# Tuning an antibody against a putative quinol monooxygenase

The target is a putative quinol monooxygenase from Mangrovibacterium, possibly a single domain of it: MINVIATFAVLKEQTDCFLELAEELVNETVKEAGCIEYELIRDQDSRSVFIMVEKWESKEHLDSHSNSDHFRRIIPQISKLVEQEITVRVCNKVF

The starting design is an antibody Fv: VH: QVQLVESGGGVVQPGRSLRLSCAASGFTLSKYLMHWVRQTTGKGLEWVAIIINGEIFTYYADSVKGRLTISRDNSKNTLYLQMNSLRVEDTALYYCARDFLDDDPSGLAFDIWGQGTMVTVSS VL: DIQMTQSPSTLSASVGDRVTITCRASQSINNGLAWYQQKPGKAPNLLIYKASTLQSGVPSRFSGSGSGTEFTLTISSLQPDDFATYYCQQEIPNLTFGQGTRVEIK

In silico complex, binder last:
């Protein structure tokens, strides 16, 4: 069981474009084997900051996700919309 | 003036390593997707690697997976290609290339190229 | 992976000719195709991206068309500076290049 937090500091003028790409990414990712959770949430105060909250059955499933056709197609486009590099923390559940 | 300058090529024996450098000037390298592309007379142009978000999102052509590593040093505005376990078929002119920025992020095309650095792998 | 096939491999033409180069994708790539020009001893130059959008500074005699699986680069009136090798490239997801088309003086 692998928990992932990915944070996107999106350029303010590009949030609609980002949301369109992120929705496509979520719709494809939830079909993947081993995807338990894959939800985008938005910071209440910093409205251009978004977080992908993920849960995967295994590290191998997470690796398959990052090499999937939809991820490899969409993540380069998303990376053009952020003002800072995307941060990713791969975590184990403690409780 | 926007420029990319590759260096670090040379002649090496199979199984050895080389590190290629690509110095960027006139723009901030970390704001762009950056690539390595190689060229031979037999195979033409072949995309090799991309770096998207630091070293977290890197992708490679199947022919080089596990042997080549793309990286960058933002403080030096420089892109790297670490080449390990080199093979004769890795002999090529290696370019670094900048992915363009557009209002529509859907395209991946290379608007700025360096001059290339030659890598020759032979015994 | 998506394969990109260019035709012809070599083309002989005279100054003033209309030149057409074709690139075919093994499956639909929508409009995700770029065209490059390369002269001997030089790096490739981007001509066209997203199938039909002309890169800044590229002469208007160059044009691109097509979508899906078949794409065309056209030079409306060939100039001496246009004798070069032309490559198509699938932009997303594989970044695959065609094998190139060399345009030679007749």
């Amino acid at each position: 069981m692998i928990n992932v937090i990915a944070t996107f500091a999106v350029l303010k003028e590009q949030t609609d474009c980002f949301l369109e790409l992120a929705e496509e990414l979520v719709n494809e990712t939830v079909k993947e084997a081993g995807c338990i959770e894959y939800e985008l949430i938005r910071d209440q105060d910093s409205r251009s900051v978004f977080i992908m909250v993920e849960k995967w059955e295994s590290k191998e499933h997470l690796d398959s996700h990052s090499n999937s056709d939809h991820f490899r197609r969409i993540i380069p486009q998303i990376s053009k919309l952020v003002e800072q590099e995307i941060t990713v923390r791969v975590c184990n559940k403690v409780f | 003036q926007v420029q990319l300058v590759e260096s670090g090529g040379g002649v090496v024996q199979p199984g050895r390593s080389l590190r290629l450098s690509c110095a960027a000037s006139g723009f901030t390298l970390s704001k762009y997707l950056m690539h390595w592309v190689r060229q031979t007379t037999g195979k033409g142009l072949e995309w090799v690697a991309i770096i998207i978000n630091g070293e977290i999102f890197t992708y490679y052509a199947d022919s080089v997976k596990g042997r080549l590593t793309i990286s960058r040093d933002n403080s030096k505005n420089t892109l790297y290609l670490q080449m390990n376990s080199l093979r004769v078929e890795d002999t090529a002119l290696y370019y670094c290339a900048r992915d363009f920025l557009d209002d529509d992020p859907s395209g991946l095309a290379f608007d700025i190229w360096g001059q290339g650095t030659m890598v020759t792998v032979s015994s | 992976d998506i394969q990109m096939t260019q035709s012809p491999s070599t083309l002989s033409a005279s100054v003033g000719d209309r030149v057409t180069i074709t690139c075919r994708a093994s499956q639909s790539i929508n409009n995700g195709l770029a065209w490059y020009q390369q002269k001997p001893g030089k790096a490739p130059n981007l001509l066209i991206y997203k199938a039909s959008t002309l890169q800044s500074g590229v002469p208007s005699r160059f044009s691109g068309s097509g979508s899906g699986t078949e794409f065309t680069l056209t030079i409306s009136s060939l100039q001496p500076d246009d004798f070069a090798t032309y490559y198509c490239q699938q932009e997303i997801p594989n970044l695959t290049f065609g094998q190139g088309t060399r345009v030679e003086i007749k």

Residues labelled VH or VL belong to the antibody, and all others to the target. Numbering runs sequentially along each chain. Every structure and effect described here is predicted by computer, and none is measured.

The site centres on a helical stretch from Ser66 to Leu81. CDR-H2 lies against Phe71, Ile75 and Pro76 and reaches Ile86 in a loop and Val88 in a strand. CDR-H3 gathers around Lys80, while CDR-L3 meets Arg73 and Gln77. Each trial is compared with the parent, the best design up to that point.

## Trial 1. VH 56 and 108

Threonine goes in place of VH Ile56, which touches Val88, and glutamine in place of VH Leu108, which rests against Pro76. The pair is expected to enhance affinity, and this design becomes the parent. VH Thr56 keeps the Val88 contact, while VH Gln108 only grazes Pro76 and Lys80. Polar side chains may suit partly exposed positions, but the contacts do not explain the gain or show which mutation supplies it.

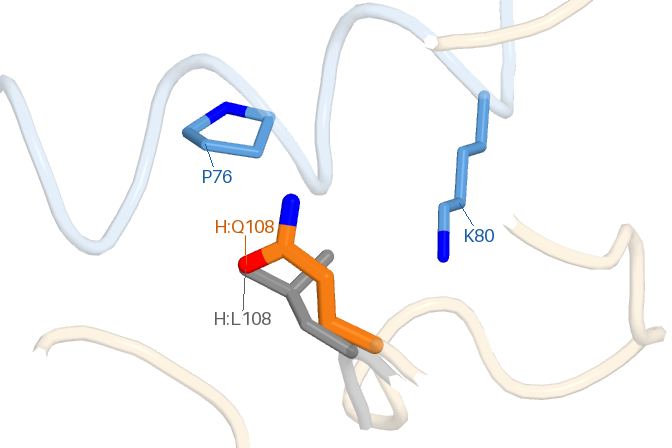
Glutamine in place of VH Leu108 near Pro76 and Lys80, with the old side chain gray, the new one orange and target residues blue. These views use one predicted model apiece and draw its polar contacts as dashes; a bond that most other predictions lack is treated as absent in the text.

## Trial 2. VH 53

Tryptophan is tried in place of VH Asn53, which touches Glu85 and Ile86 and hydrogen-bonds to the Ile86 backbone. The calculation strongly disfavors it. The indole extends to Ile75, Ser79 and Val82, but the hydrogen bond disappears, as does one from the backbone of VH Asp103 to Gln14. Added surface apparently cannot compensate for a well-placed amide.

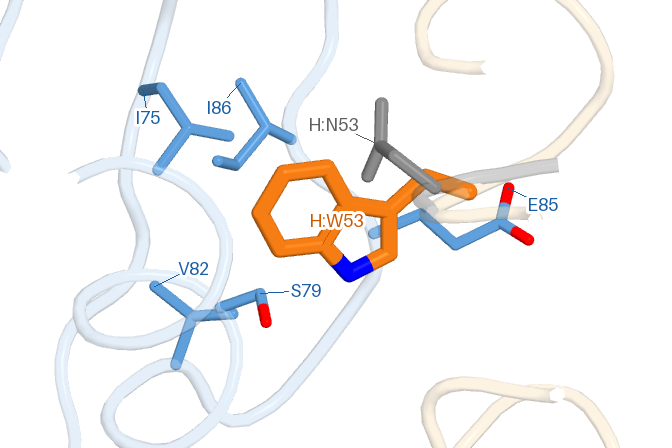
Tryptophan in place of VH Asn53, with Ile75, Ser79, Val82, Glu85 and Ile86.

## Trial 3. VH 53 and 59

Arginine goes in place of VH Asn53, the partner of the Ile86 backbone, and glutamate in place of VH Tyr59, which touches Arg72 and hydrogen-bonds to the Ser66 backbone. Together they are expected to hurt badly. The complex cannot be modelled with confidence, so the new contacts are unknown. The charges look complementary to Glu85 and Arg72, but replacing both hydrogen-bonding residues may cost too much.

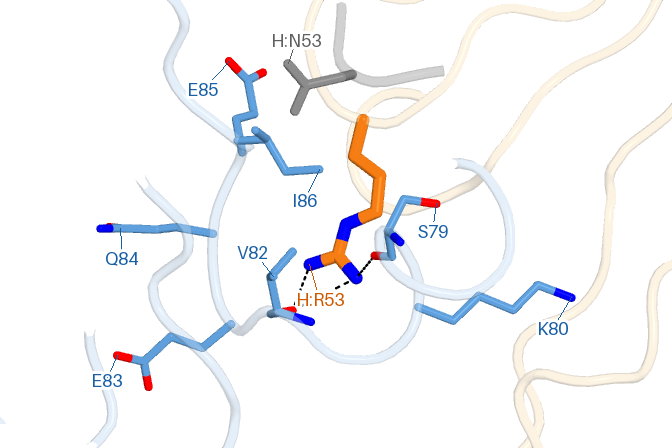
Arginine in place of VH Asn53, with Ser79, Lys80 and the stretch from Val82 to Ile86.

## Trial 4. VH 53 and 106

This trial puts valine in place of VH Asn53, beside Glu85 and Ile86, and threonine in place of VH Ser106, which brushes Gln77. Affinity is expected to fall sharply. VH Thr106 stays just as marginal, while VH Val53 makes no consistent contact. Valine's side chain cannot hydrogen-bond, making it the likelier cause, although it is not tested alone.

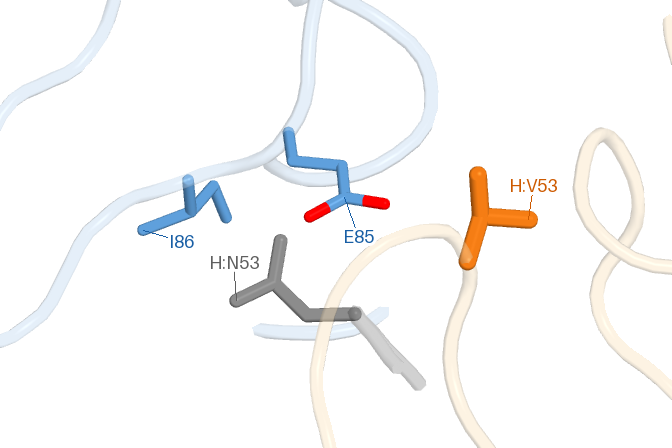
Valine in place of VH Asn53, with Glu85 and Ile86.

## Trial 5. VL 53

Serine goes in place of VL Thr53, a CDR-L2 residue with no regular target contact. The calculation is indifferent, and the parent stays. Serine is equally uninvolved, which probably explains the result. The backbone bond from VH Asp103 to Gln14 also vanishes, suggesting that it contributes little.

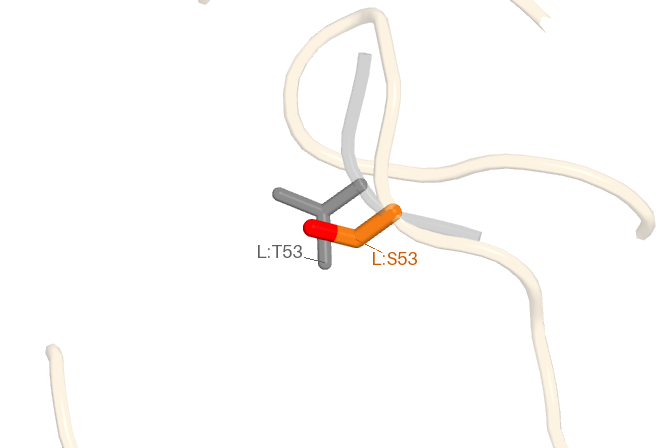
Serine in place of VL Thr53, with no target residue close enough to draw.

## Trial 6. VH 56, 57 and 100

Valine goes in place of VH Thr56, which touches Val88, and tyrosine in place of VH Phe57, which lies against Phe71 and Ile75. Leucine also goes in place of VH Phe100, whose backbone hydrogen-bonds to Lys80. The combination is expected to help and becomes the parent.

VH Val56 still meets Val88, VH Tyr57 adds Val88 to the ring's contacts, and VH Gln108 settles against Pro76. VH Leu100 preserves the backbone bond, which needs no particular side chain. Fuller coverage of the hydrophobic patch is a plausible reason, but no single mutation can be credited.

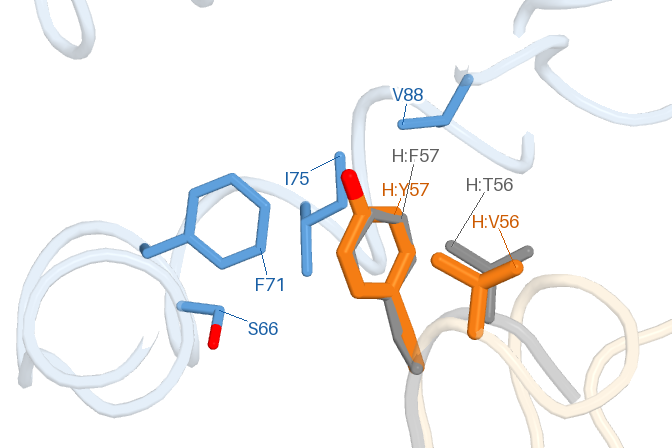
Tyrosine in place of VH Phe57 and valine in place of VH Thr56, with Ser66, Phe71, Ile75 and Val88.

## Trial 7. VH 53

On the new parent, tryptophan is tried in place of VH Asn53, which touches Ile86 and bonds to its backbone. A large reduction in affinity is expected. The ring contacts Val82, Gln84, Glu85 and Ile86 without forming that bond. VH Tyr59 trades its Ser66 bond for one to the Arg72 backbone, and VH Leu101 leaves Lys80. The bulky ring seems to shift the wider interface.

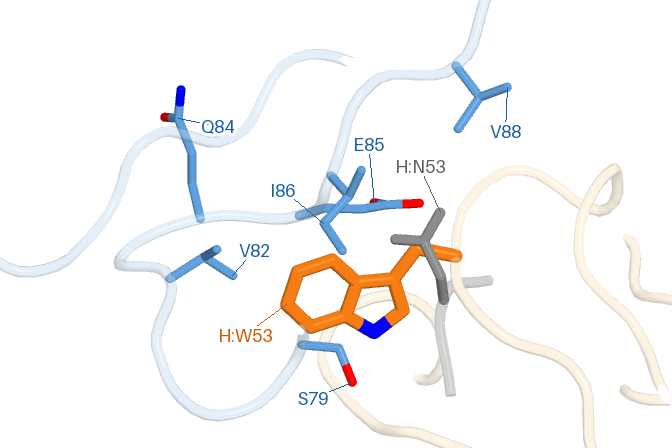
Tryptophan in place of VH Asn53, with Val82, Gln84, Glu85 and Ile86.

## Trial 8. VH 53

Next comes histidine in place of VH Asn53, at the Ile86 backbone. This is expected to hurt, though less than tryptophan does. Histidine touches Glu85 and Ile86 and keeps the hydrogen bond, which may explain the milder penalty. The bond alone is evidently insufficient, so asparagine's compact shape probably matters too.

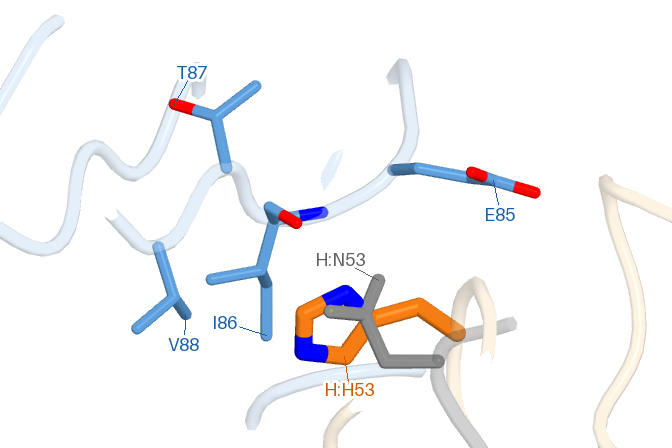
Histidine in place of VH Asn53, with Glu85, Ile86, Thr87 and Val88.

## Trial 9. VH 57

Threonine goes in place of VH Tyr57, whose ring spans Phe71, Ile75 and Val88. The mutation is heavily disfavored by the calculation. Threonine reaches only Phe71, and VH Tyr59 again moves its hydrogen bond from Ser66 to Arg72. A short, polar side chain probably leaves the hydrophobic patch poorly covered.

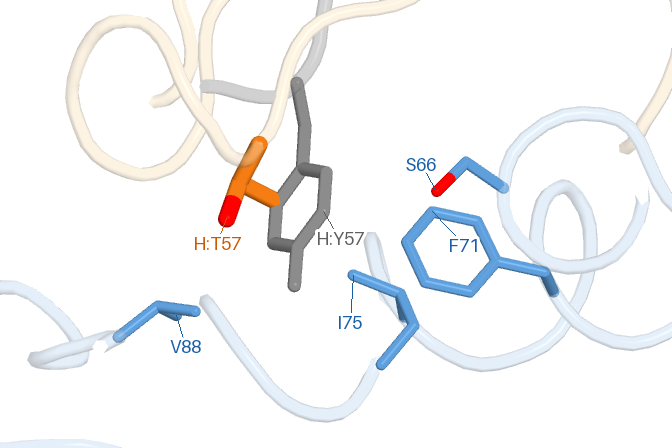
Threonine in place of VH Tyr57, with Ser66, Phe71, Ile75 and Val88.

## Trial 10. VL 93

Leucine goes in place of VL Pro93, which touches Arg73 in the starting design but has no consistent contact in the parent. The calculation favors it, making this the new parent. Leucine lies against Asp69 and Arg72, VL Asn94 gains a hydrogen bond to Arg72, and VH Tyr59 draws against Ser66. Charged residues have nonpolar carbons for leucine to cover, and removing proline may also let CDR-L3 adjust.

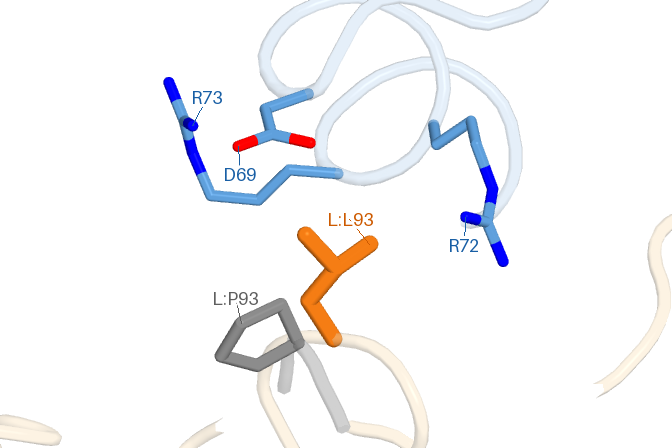
Leucine in place of VL Pro93, with Asp69, Arg72 and Arg73.

## Trial 11. VH 52, 57 and 103

Valine goes in place of VH Ile52, which touches Pro76, and phenylalanine in place of VH Tyr57, over Phe71, Ile75 and Val88. Glycine goes in place of VH Asp103, whose backbone bonds to Gln14. Predicted affinity is essentially unchanged, so the parent stays. Valine meets Ile75 and Pro76, and the other two keep their contacts, although VH Pro105 loses touch with Lys80. Unless opposing effects cancel, the ring at VH 57 matters more than its hydroxyl.

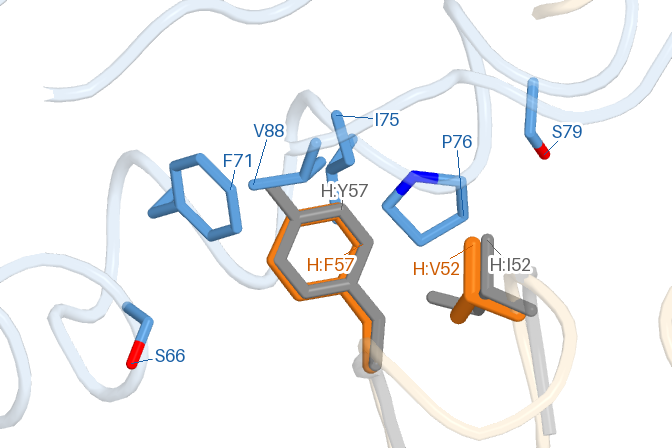
Phenylalanine in place of VH Tyr57 and valine in place of VH Ile52, with Phe71, Ile75, Pro76 and Val88.

## Trial 12. VL 93

Histidine is tried in place of VL Leu93, which lies against Asp69 and Arg72. It is expected to reduce affinity. Histidine only skims those residues, and VH Gln108 loses its Pro76 contact. A flat, polar ring seems to fit here less closely than a branched aliphatic chain.

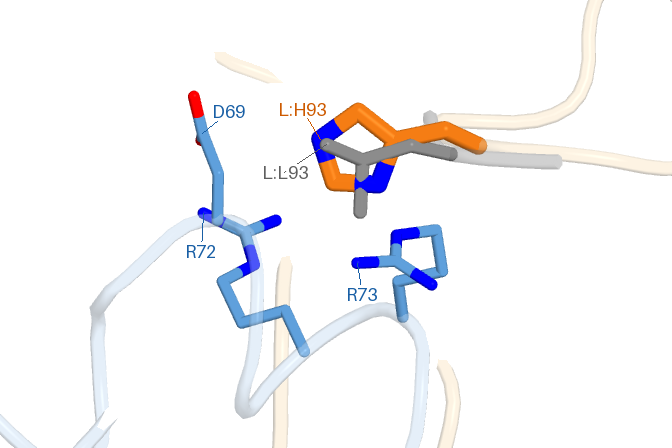
Histidine in place of VL Leu93, with Asp69, Arg72 and Arg73.

## Trial 13. VH 33 and 59

Isoleucine goes in place of VH Leu33, which touches Pro76 and Lys80, and threonine in place of VH Tyr59, which contacts Ser66 and Arg72. The pair is disfavored by the calculation. Isoleucine keeps leucine's contacts, whereas threonine retains only Arg72. The backbone of VH Tyr60 gains a bond to Arg72, but this may not offset the lost bond to Ser66. The two effects cannot be separated.

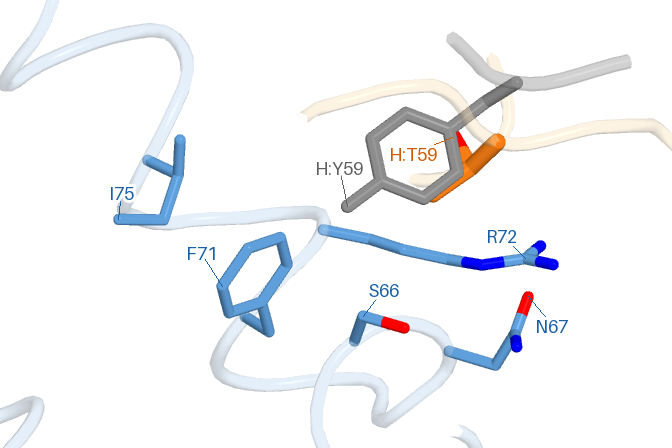
Threonine in place of VH Tyr59, with Ser66, Phe71 and Arg72.

## Trial 14. VH 59

Serine alone goes in place of VH Tyr59, the residue bridging Ser66 and Arg72. The mutation is expected to hurt. Serine and the VH Tyr60 backbone both hydrogen-bond to Arg72, but Ser66 is abandoned and VH Asn53 loses its hold on Ile86. Tyrosine's length may help keep CDR-H2 in register.

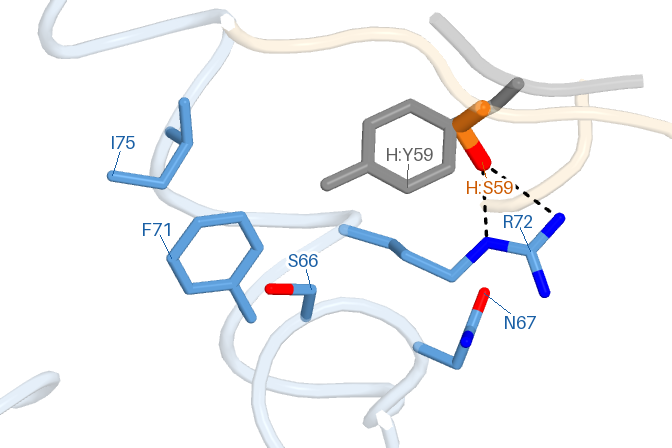
Serine in place of VH Tyr59, with Ser66, Phe71 and Arg72.

## Trial 15. VH 54, 59 and 99

Isoleucine goes in place of VH Gly54, which brushes Glu85, and phenylalanine in place of VH Tyr59, which bonds to Ser66. Glycine goes in place of VH Asp99, the salt-bridge partner of Lys80. Lower affinity is expected from the set.

Isoleucine adds little contact. Phenylalanine meets Phe71, Arg72 and Pro76 but has no hydroxyl for Ser66. The salt bridge disappears, and the backbone of VH Pro105 bonds to Lys80 instead of that of VH Leu100. Lost polar interactions are a likely cause, though each mutation's share is unknown.

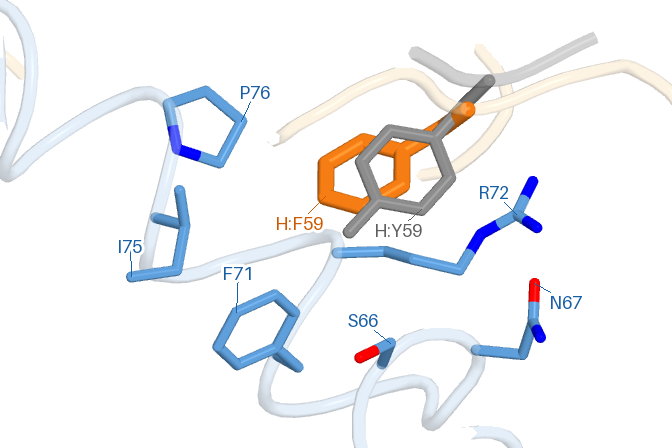
Phenylalanine in place of VH Tyr59, with Ser66, Phe71, Arg72 and Pro76.

## Trial 16. VH 52, 56 and 103

Valine goes in place of VH Ile52, beside Pro76, isoleucine in place of VH Val56, beside Val88, and serine in place of VH Asp103, whose backbone bonds to Gln14. The set is expected neither to help nor to hurt, and the parent stays. Each position keeps its contact and valine adds Ile75, while VH Tyr59 sits less closely against Ser66. These positions seem tolerant of modest changes.

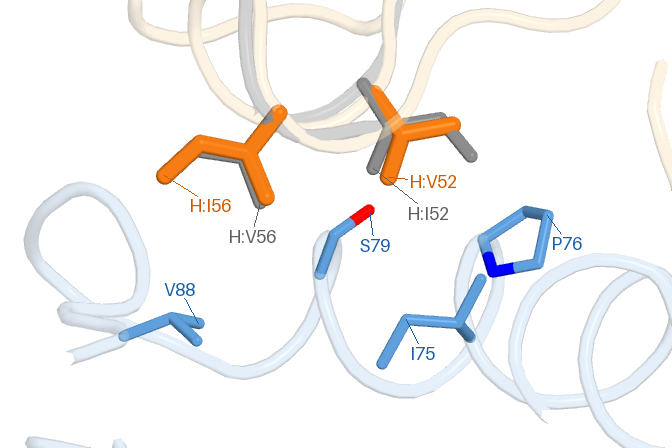
Valine in place of VH Ile52 and isoleucine in place of VH Val56, with Ile75, Pro76 and Val88.

## What this target wants

The best design comes from trial 10 and carries VH Val56, VH Tyr57, VH Leu100, VH Gln108 and VL Leu93. The calculation favors it greatly over the starting design and models its interface with confidence.

Its sequence is: VH: QVQLVESGGGVVQPGRSLRLSCAASGFTLSKYLMHWVRQTTGKGLEWVAIIINGEVYTYYADSVKGRLTISRDNSKNTLYLQMNSLRVEDTALYYCARDLLDDDPSGQAFDIWGQGTMVTVSS VL: DIQMTQSPSTLSASVGDRVTITCRASQSINNGLAWYQQKPGKAPNLLIYKASTLQSGVPSRFSGSGSGTEFTLTISSLQPDDFATYYCQQEILNLTFGQGTRVEIK

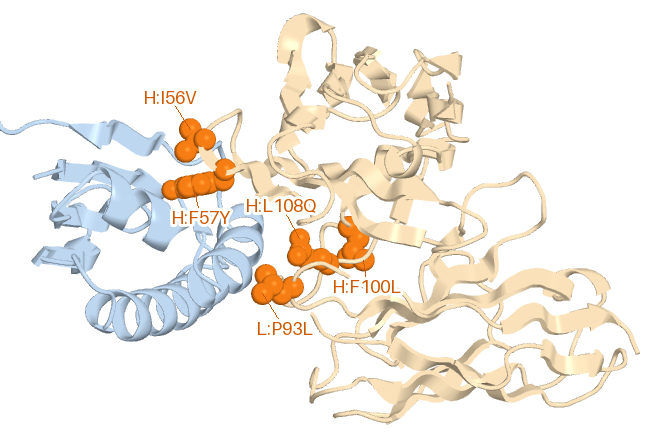
The final complex, with the target pale blue, the antibody pale orange and side chains that differ from the start as orange spheres.

In CDR-H2, the predictions favor a compact amide at VH 53 for the Ile86 backbone, an aromatic ring at VH 57 over Phe71, Ile75 and Val88, and tyrosine at VH 59 to reach both Ser66 and Arg72. In CDR-L3 they favor leucine at VL 93, against Asp69 and Arg72.

The favored design also surrounds Lys80 with a salt bridge from VH Asp99 and backbone bonds from VH Leu100 and VH Gly107. VH Pro105 nestles among Cys17, Gln77, Lys80 and Leu81, and VH Arg72 pairs with Glu85. None of these contributions is tested in isolation. VH 52, VH 56, VH 103 and VL 53 appear to allow some variation.

The predictions argue against bulky or purely hydrophobic residues at VH 53, short side chains at VH 57 or VH 59, and histidine at VL 93. They favor covering the hydrophobic patch while preserving the hydrogen bonds to the target's backbone on either side of it.